# Side-chain swaps in a nanobody against an antirestriction protein

The target is an antirestriction protein from Enterobacteriaceae.

Target sequence: MLDIKTISVREVSHSKRTCFYPAAFSGAFILGETMILNFMRNHSDNYDGGRWKYFSCTNGAFFSAPENETYRLSLPNYFQESVSGKVAGIIAMIYALSNLSGVADDKGFHNLTEYLVHKYNLLWQYVNTLSSEEYGQIKRACD

Starting nanobody, numbered sequentially along the chain: QVQLQESGGGLVQPGGSLRLSCAASGTIYLGFDAGWYRQAPGKERELVASIWGRRSLHYAESVEGRFTISRDNVKNTLYLQMNSLKPEDTAMYYCRDWVWGSWGQGTQVTVSS

Co-folded model of the target and the binder:
């Protein structure tokens, strides 16, 4: 019987928060953070800034989450649901990784492109371990 | 950062067609997350078509089968092909870029006999 690989998550300590987005996005980290914040500003009517939490997965994935328990998301694919801060942050991270890899590819930054695509794939591996409700929300939001 | 300019609106008879264009200028690539909204007088702005998640196309139920969103990456231009137009399609049409949250100034579409 093959064991299913487990991906664990821990919150990044305060002393390491300044390294989070560089680890998540490599050289694209300023734009990556900007895209995540703009995602929430554009798509959540109850997002008003506030604190974020930062998470590292044992498979090498990263995601962040805005602090509130619940956010209402309205996305251009007609997804309209209330989601947890964790789910909102994962959707925003997938959005940022997808868009930045496209920009990097257009500019011919092949090593950066490979890095971002790899982080995107690692994050989806983590998403596959989530509850069916969380997985379903993320799949529908990203469709 | 990104400036958007719509064109292609006008007066058309019911059943007619129009093709709207949204030209993007600036240093940021427009192509992954952009869409078309419309706003009729006294109504809220509504999303009618989008490109989302890089390549997925989405449409409001009221326009599905009649409108087609597309993009020309060389010209950095977003299009909305509108066929079988109805009087209820009369509105100011806006394009939007969700990467930066930019809006165009709009182009008027009027469908009447």
């Amino acid at each position: 019987m093959l064991d299913i690989k487990t991906i664990s998550v821990r919150e990044v300590s305060h002393s390491k928060r300044t390294c989070f987005y560089p680890a998540a996005f490599s050289g694209a980290f300023i734009l990556g953070e900007t895209m995540i914040l703009n995602f929430m500003r554009n798509h959540s009517d109850n997002y008003d800034g506030g604190r974020w939490k930062y998470f590292s997965c044992t498979n090498g994935a990263f995601f962040s989450a805005p602090e509130n328990e619940t956010y209402r998301l309205s996305l251009p694919n007609y997804f309209q649901e209330s989601v947890s801060g964790k789910v909102a942050g994962i959707i925003a991270m997938i959005y940022a990784l997808s868009n930045l890899s496209g920009v990097a590819d257009d500019k011919g930054f092949h090593n950066l492109t490979e890095y971002l695509v790899h982080k995107y794939n690692l994050l989806w591996q983590y998403v596959n371990t989530l509850s069916s409700e969380e997985y379903g929300q993320i799949k529908r939001a990203c469709d | 950062q990104v400036q958007l300019q719509e064109s292609g609106g006008g007066l058309v008879q019911p059943g007619g067609s129009l093709r709207l264009s949204c030209a993007a200028s600036g240093t940021i690539y427009l192509g992954f997350d952009a869409g078309w909204y419309r706003q009729a007088p006294g109504k809220e702005r509504e999303l009618v078509a989008s490109i989302w998640g890089r390549r997925s196309l989405h449409y409001a139920e009221s326009v599905e089968g009649r409108f087609t969103i597309s993009r020309d990456n060389v010209k950095n231009t977003l299009y909305l092909q509108m066929n079988s137009l109805k009087p209820e399609d009369t509105a100011m049409y806006y394009c939007r870029d969700w990467v930066w949250g930019s809006w165009g100034q709009g182009t008027q579409v009027t469908v009447s006999s």

All structures here are computer models, and every effect on binding is predicted from them rather than measured.

## Tyr29 to Phe and Ser56 to Lys

The binder's Tyr29, in CDR1, only grazes target Asp106, while Ser56, in CDR2, brushes target Asp143. Swapping both is favored by the calculation, and this variant becomes the current lead.

Phe29 finds no steady partner, but Lys56 lies against Asp143 and forms a salt bridge. Binder Arg55 also pairs with Asp106, although binder Trp52 loses a hydrogen bond. Better charge pairing is a plausible reason, but neither swap is tested alone.

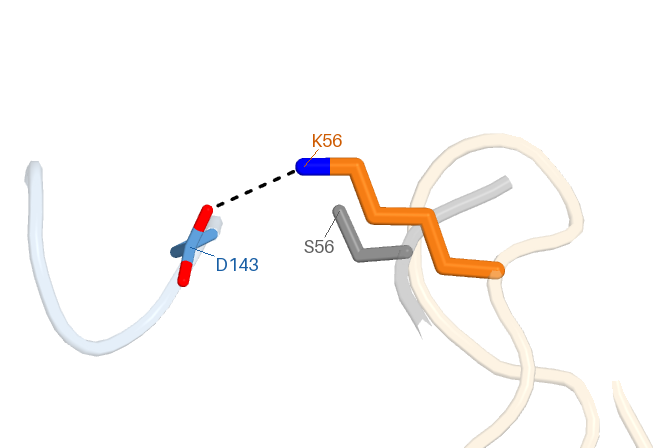
Ser56 to Lys beside target Asp143, with the old side chain gray, the new one orange and the target blue. The close-ups each come from a single predicted structure, whose polar contacts are dashed; the discussion ignores those that don't recur across predictions.

## Phe32 to Asp and Trp52 to Gln

In CDR1, Phe32 rests on target Asn99 and Val103. In CDR2, Trp52 nestles among the target's Phe39, His43, Leu75, Pro76, Asn77 and Tyr95. The calculation strongly disfavors this pair and cannot place the binder reliably. Smaller, polar side chains probably cannot replace the burial of these aromatic rings.

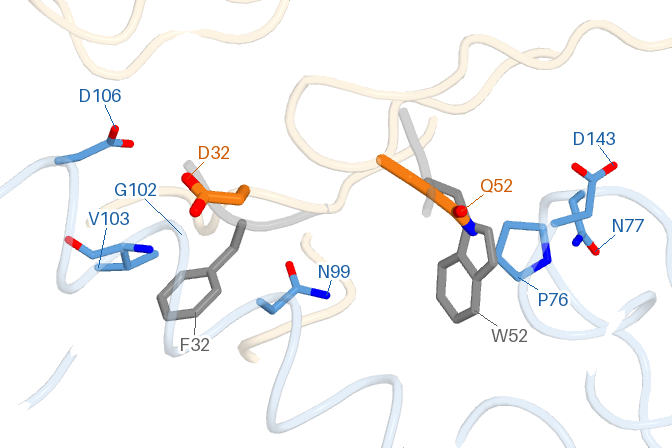
Trp52 to Gln and Phe32 to Asp, overlaid on the earlier pose near target Pro76, Asn77, Asn99 and Val103.

## Asp33 to Ser and His58 to Tyr

Asp33, in CDR1, touches target Tyr95 and hydrogen-bonds to target Asn99 through both side chain and backbone. His58, in CDR2, leans on target Asn77 and Tyr78. This variant is heavily disfavored, with no dependable binding pose. Serine may be too short to reach Asn99, or tyrosine too bulky for its spot.

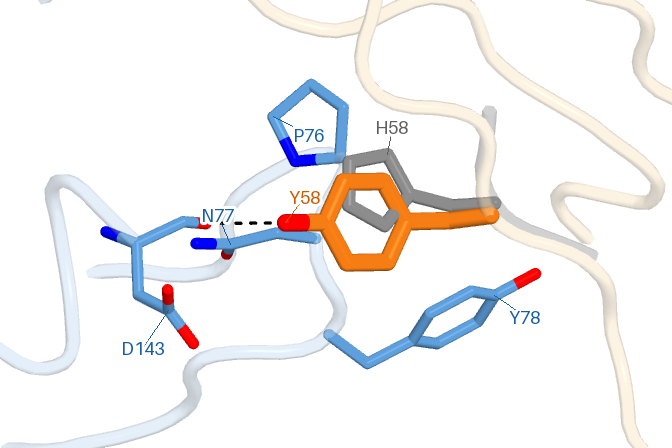
His58 to Tyr near target Pro76, Asn77, Tyr78 and Asp143.

## Gly31 to Arg and Asp33 to Ile

Gly31, in CDR1, skims target Val103, close to where binder Asp33 holds target Asn99. Predicted binding falls sharply, and the pose is uncertain. Isoleucine's side chain cannot hydrogen-bond, and arginine may crowd the loop, so either could be responsible.

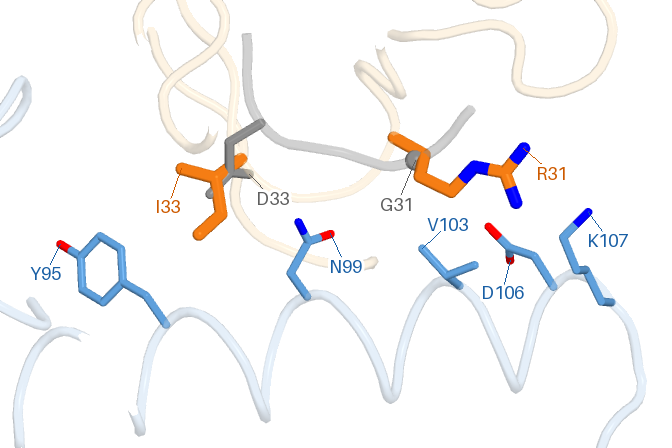
Gly31 to Arg and Asp33 to Ile near target Tyr95, Asn99 and Val103.

## Arg96 to Tyr

At the base of CDR3, Arg96 hydrogen-bonds to target Asn42. The calculation comes down hard against tyrosine, giving no trustworthy complex. A rigid ring may fit poorly where a flexible, charged chain sat.

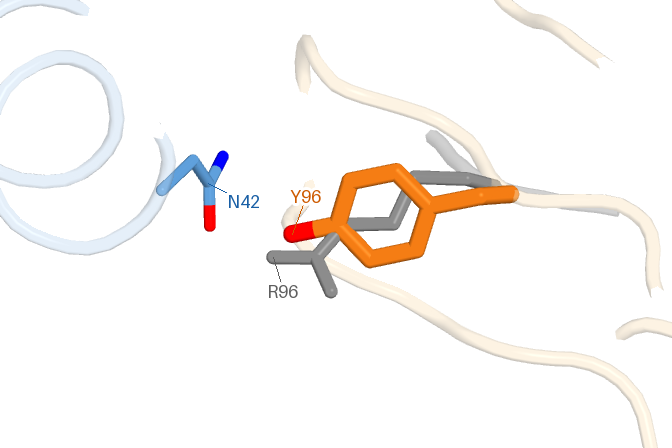
Arg96 to Tyr beside target Asn42.

## Gly53 to Asn and Arg54 to Tyr

Both sit in CDR2, where Gly53 has no consistent contact and Arg54 touches and hydrogen-bonds to target Tyr120. The pair is favored and takes over as the current lead.

Asn53 hydrogen-bonds to target Ser98 and the backbone of target Cys142. Tyr54 lies along the target helix at Asn99, Gly102 and Val103, hydrogen-bonding to Asp106 and the Gly102 backbone. Target glycine leaves room for a flat ring, which likely suits tyrosine. These contacts seem to outweigh the lost links from binder Arg55 to Asp106 and binder Arg96 to target Asn42, though the credit is shared.

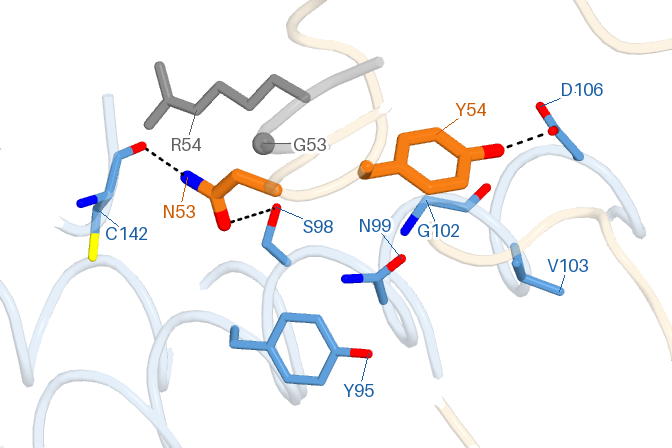
Arg54 to Tyr and Gly53 to Asn with target Ser98, Asn99, Gly102, Val103, Asp106 and Cys142.

## Gly31 to Ser and Ser50 to Gly

Gly31 barely reaches target Val103, whereas Ser50, in CDR2, touches target Pro76 and hydrogen-bonds to its backbone. The result is strongly disfavored, and no convincing pose emerges. Glycine removes the hydroxyl that holds Pro76, a likely cost, but the added side chain at 31 could also matter.

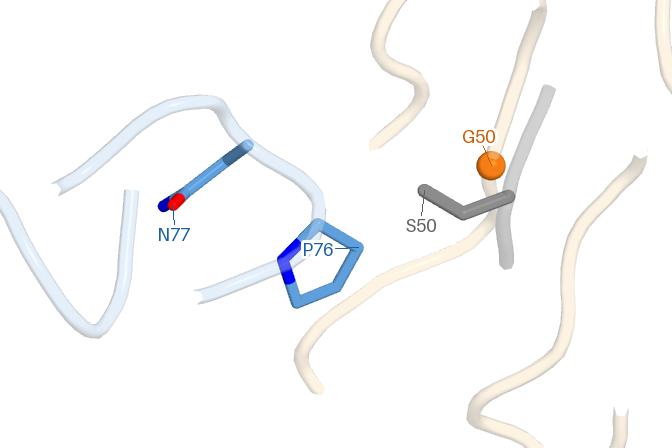
Ser50 to Gly beside target Pro76 and Asn77.

## Trp98 to Tyr

The binder's Trp98, in CDR3, contacts target His43 and Pro76, and its backbone hydrogen-bonds to target Asn42. The calculation favors tyrosine, making this the current lead.

Tyr98 gives up His43, keeps Pro76 and Asn42, and adds a hydrogen bond from its backbone to target Tyr95. The smaller ring may let the loop settle more comfortably.

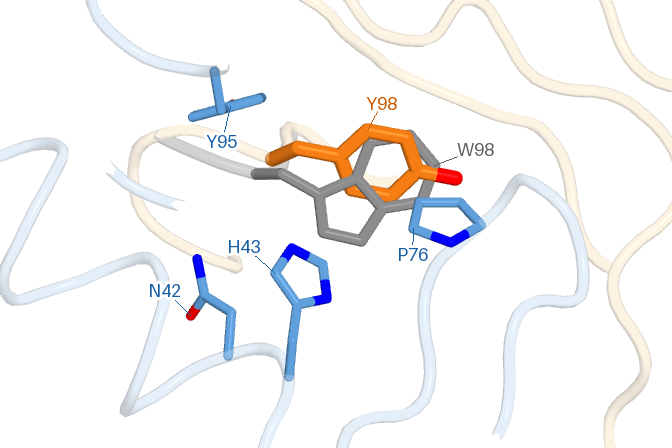
Trp98 to Tyr among target Asn42, His43, Pro76 and Tyr95.

## Trp52 to Met and Val99 to Tyr

Trp52 fills its largely hydrophobic niche and again hydrogen-bonds to the backbone of target Ala141. Binder Val99, in CDR3, touches target Met35 and bonds through its backbone to target Asn38. This combination is disfavored by a wide margin.

Met52 retains only target Pro76 and Tyr95. Tyr99 extends to target Leu31 and Thr34, but binder Phe32 and Asp33 lose contacts. Underfilling the tryptophan's niche is the likeliest cause, though Tyr99 may contribute.

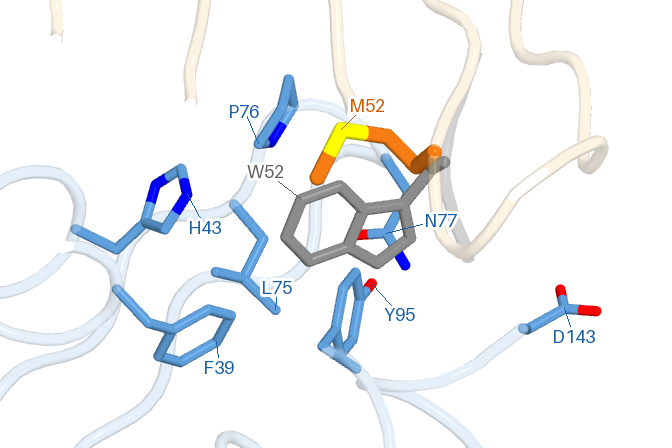
Trp52 to Met among target Phe39, His43, Leu75, Pro76, Asn77 and Tyr95.

## Arg96 to Thr

In the current lead, Arg96 makes only glancing contact with target Asn42. Threonine here is disfavored. It has no steady target contact, and binder Asn53 and Lys56 each lose a hydrogen bond. The local contacts explain little; arginine may help support the binder's loops.

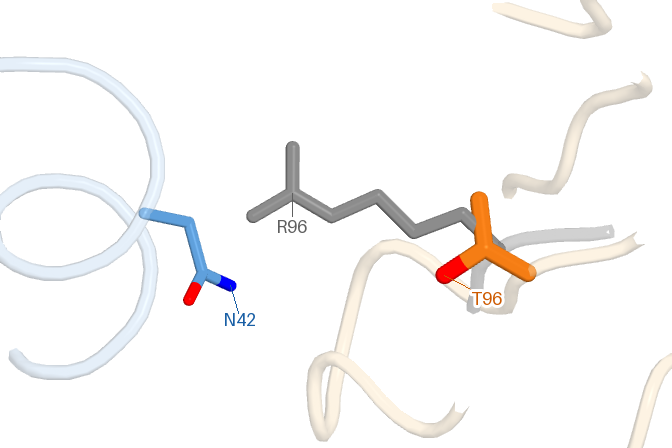
Arg96 to Thr near target Asn42.

## Tyr54 to Gly

Tyr54 covers target Asn99, Gly102 and Val103 and reaches target Asp106. The calculation disfavors removing its side chain. Gly54 merely brushes target Ser98 and Asn99, with the ring's packing and hydrogen bonds gone. Made alone, this swap shows that the tyrosine itself contributes to predicted binding.

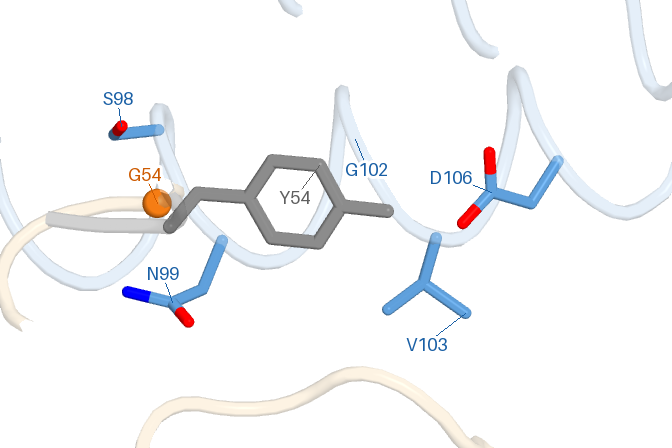
Tyr54 to Gly beside target Ser98, Asn99, Gly102, Val103 and Asp106.

## Tyr54 to Ser and Tyr98 to Ser

Binder Tyr54 lies on the target helix around Gly102, and binder Tyr98 on target Pro76. The double swap is strongly disfavored.

Ser54 touches only target Ser98. The binder's new Ser98 keeps its backbone bond to target Tyr95 but loses target Pro76 and Asn42. A hydroxyl without the ring apparently lacks the necessary reach and surface.

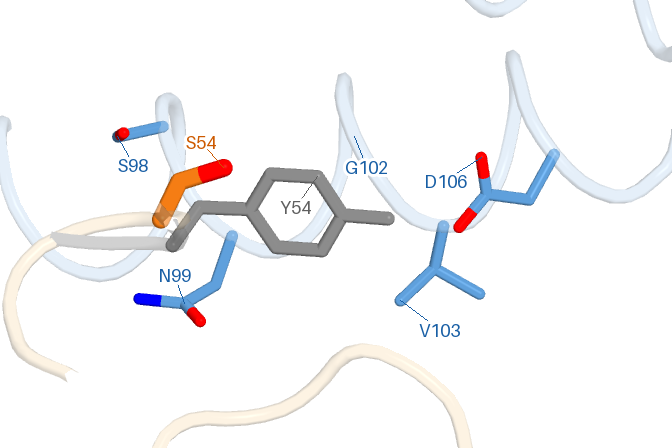
Tyr54 to Ser near target Ser98, Asn99, Gly102, Val103 and Asp106.

## Phe32 to Tyr and Tyr54 to Arg

Phe32 now sits among the target's Leu31, Met35, Asn99, Leu100 and Val103, with binder Tyr54 on the same helix as Val103. The calculation puts this variant far behind the current lead.

Tyr32 leaves that mostly greasy patch and hydrogen-bonds to target Asp106, while Arg54 hardly touches target Ser98. The added hydroxyl may be hard to bury, but losing Tyr54 clouds its share of the cost.

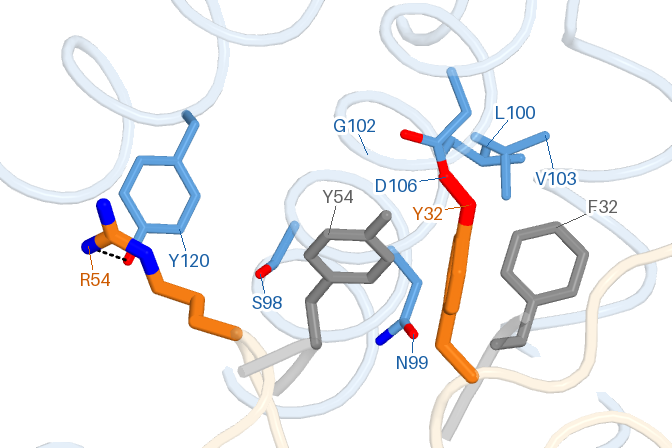
Phe32 to Tyr and Tyr54 to Arg near target Asn99, Leu100, Val103 and Asp106.

## Tyr54 to Asn and Tyr59 to Phe

Within CDR2, Tyr54 spans target Asn99 to Asp106, while Tyr59 just grazes target Tyr78. The pair is disfavored. Phe59 grazes Tyr78 as before, but Asn54 contacts only target Ser98, so the missing ring at 54 is the more probable reason.

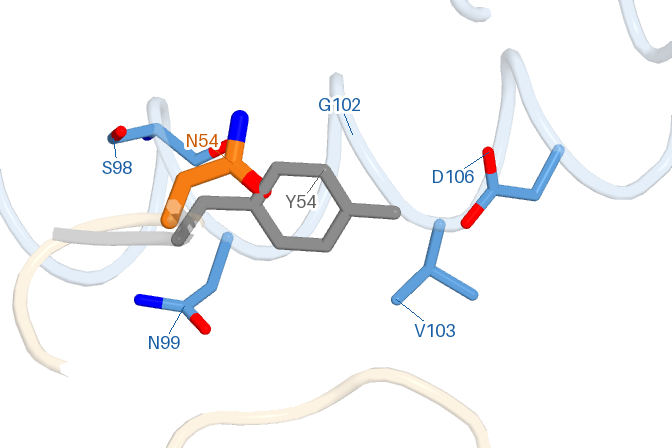
Tyr54 to Asn beside target Ser98, Asn99, Gly102 and Asp106.

## Trp52 to Val and Tyr54 to Asp

Trp52 occupies the niche by target Phe39 and Tyr95, and Tyr54 covers target Gly102. Replacing both is heavily disfavored by the calculation.

Val52 keeps only target Pro76, and Asp54 scarcely meets target Ser98. Both aromatic footprints largely vanish, and a negative charge near target Asp106 may add to the penalty.

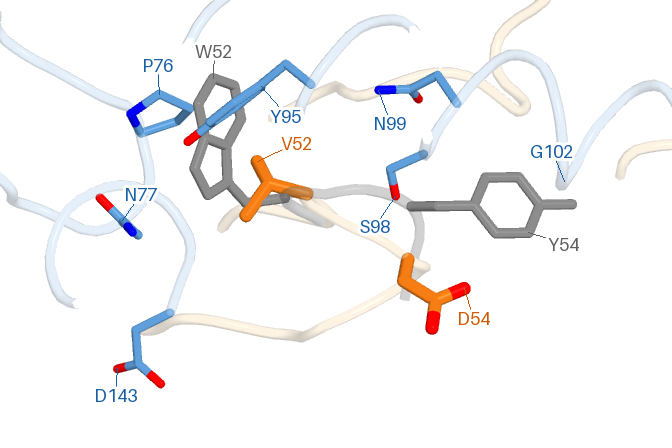
Trp52 to Val and Tyr54 to Asp near target Pro76, Tyr95, Ser98 and Gly102.

## Gly31 to Pro

Gly31 has just its faint contact with target Val103. Proline is disfavored, making no lasting contact, while binder Asn53 loses its backbone bond to target Ser98. Direct contacts say little here; proline may restrict a loop shape that glycine permits.

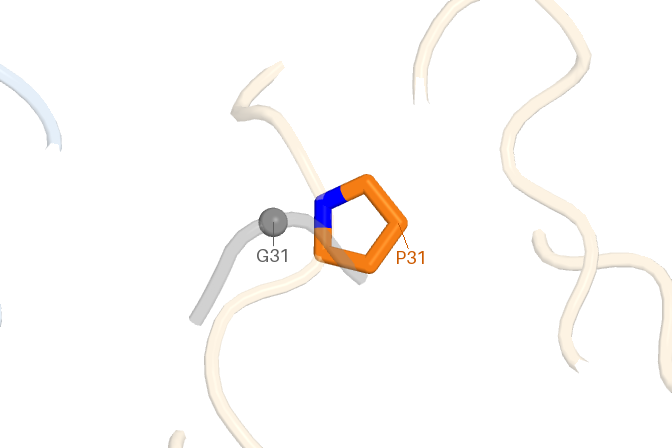
Gly31 to Pro, with no target residue close enough to be drawn.

## Tyr54 to Lys and Tyr98 to Trp

Tyr54 hydrogen-bonds to target Gly102 and Asp106, and the backbone of binder Tyr98 to target Asn42 and Tyr95. The calculation strongly disfavors this variant.

Lys54 only skims target Ser98 and Tyr120. Trp98 regains target His43 but drops the Tyr95 bond. Both swaps abandon residues favored in single-swap comparisons, so their costs probably add up.

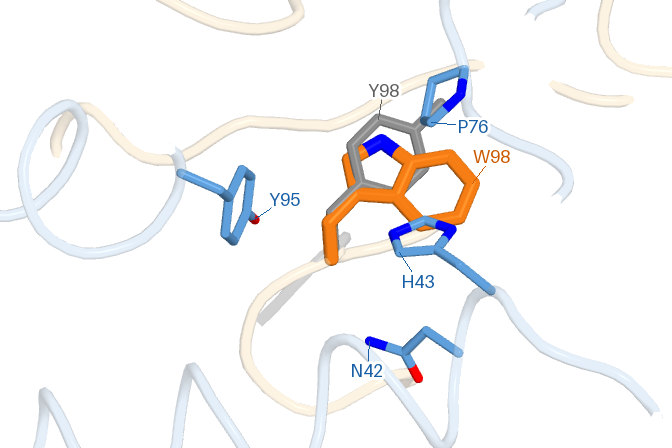
Tyr98 to Trp among target Asn42, His43, Pro76 and Tyr95.

## Tyr54 to Lys and Gly101 to Asp

Tyr54 rests against the target helix, while Gly101, in CDR3, lightly touches target Asn42. This pair is also disfavored by a large margin.

Lys54 hydrogen-bonds to target Tyr120 instead of covering Gly102, and Asp101 presses against Asn42. Binder Phe32 loses target Met35. The new polar contacts seem poor compensation for the ring, though Asp101 may carry its own cost.

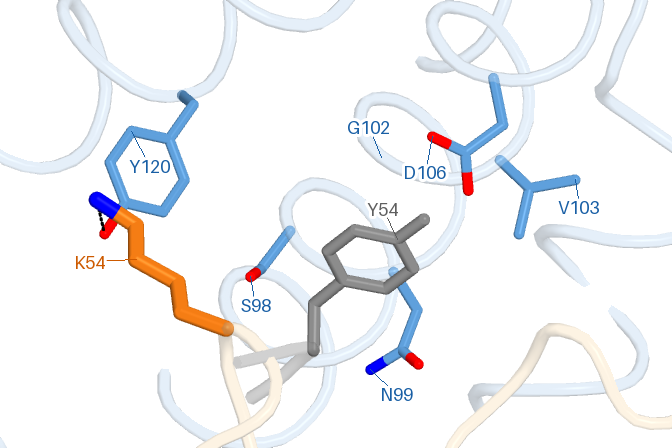
Tyr54 to Lys near target Gly102, Asp106 and Tyr120.

## The final design

The best design is the lead reached with Trp98 to Tyr, which also carries Tyr29 to Phe, Gly53 to Asn, Arg54 to Tyr and Ser56 to Lys. The calculation favors it greatly over the start and models its interface with confidence.

Final sequence: QVQLQESGGGLVQPGGSLRLSCAASGTIFLGFDAGWYRQAPGKERELVASIWNYRKLHYAESVEGRFTISRDNVKNTLYLQMNSLKPEDTAMYYCRDYVWGSWGQGTQVTVSS

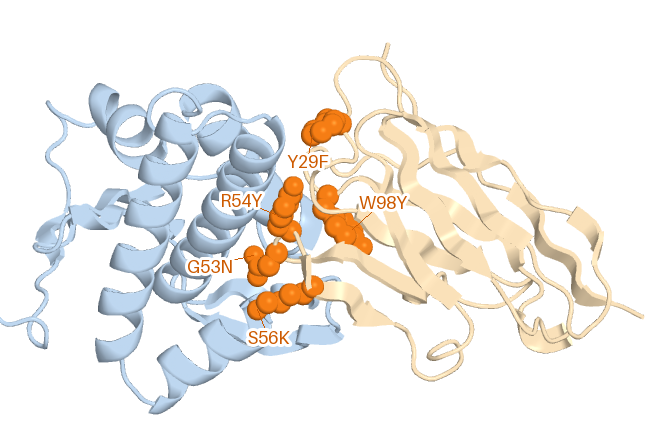
The final complex, with the target pale blue, the binder pale orange and side chains changed from the start as orange spheres.

## What this target wants

The predictions favor aromatic side chains matched to their sites. Binder Trp52 fills the niche around target Phe39, Leu75 and Tyr95, and Phe32 sits among target Met35, Leu100 and Val103. Tyr54 covers target Gly102 and reaches Asp106, while tyrosine beats tryptophan at binder position 98, beside target Pro76. The two tyrosines have support from single swaps; the case for Trp52 and Phe32 rests on paired ones.

Around these rings, the favored models use well-placed polar groups: binder Asp33 for target Asn99, Ser50 for the Pro76 backbone, Asn53 for target Ser98 and Cys142, and Lys56 beside the target's terminal Cys142 and Asp143. Framework residues Leu47 and Ala60 hold target Tyr78 through their backbones.

The predictions argue against shrinking these rings to small side chains or trading them for charged ones. They also favor keeping the binder's Gly31 and Arg96, which scarcely touch the target yet fare worse in every variant that replaces them.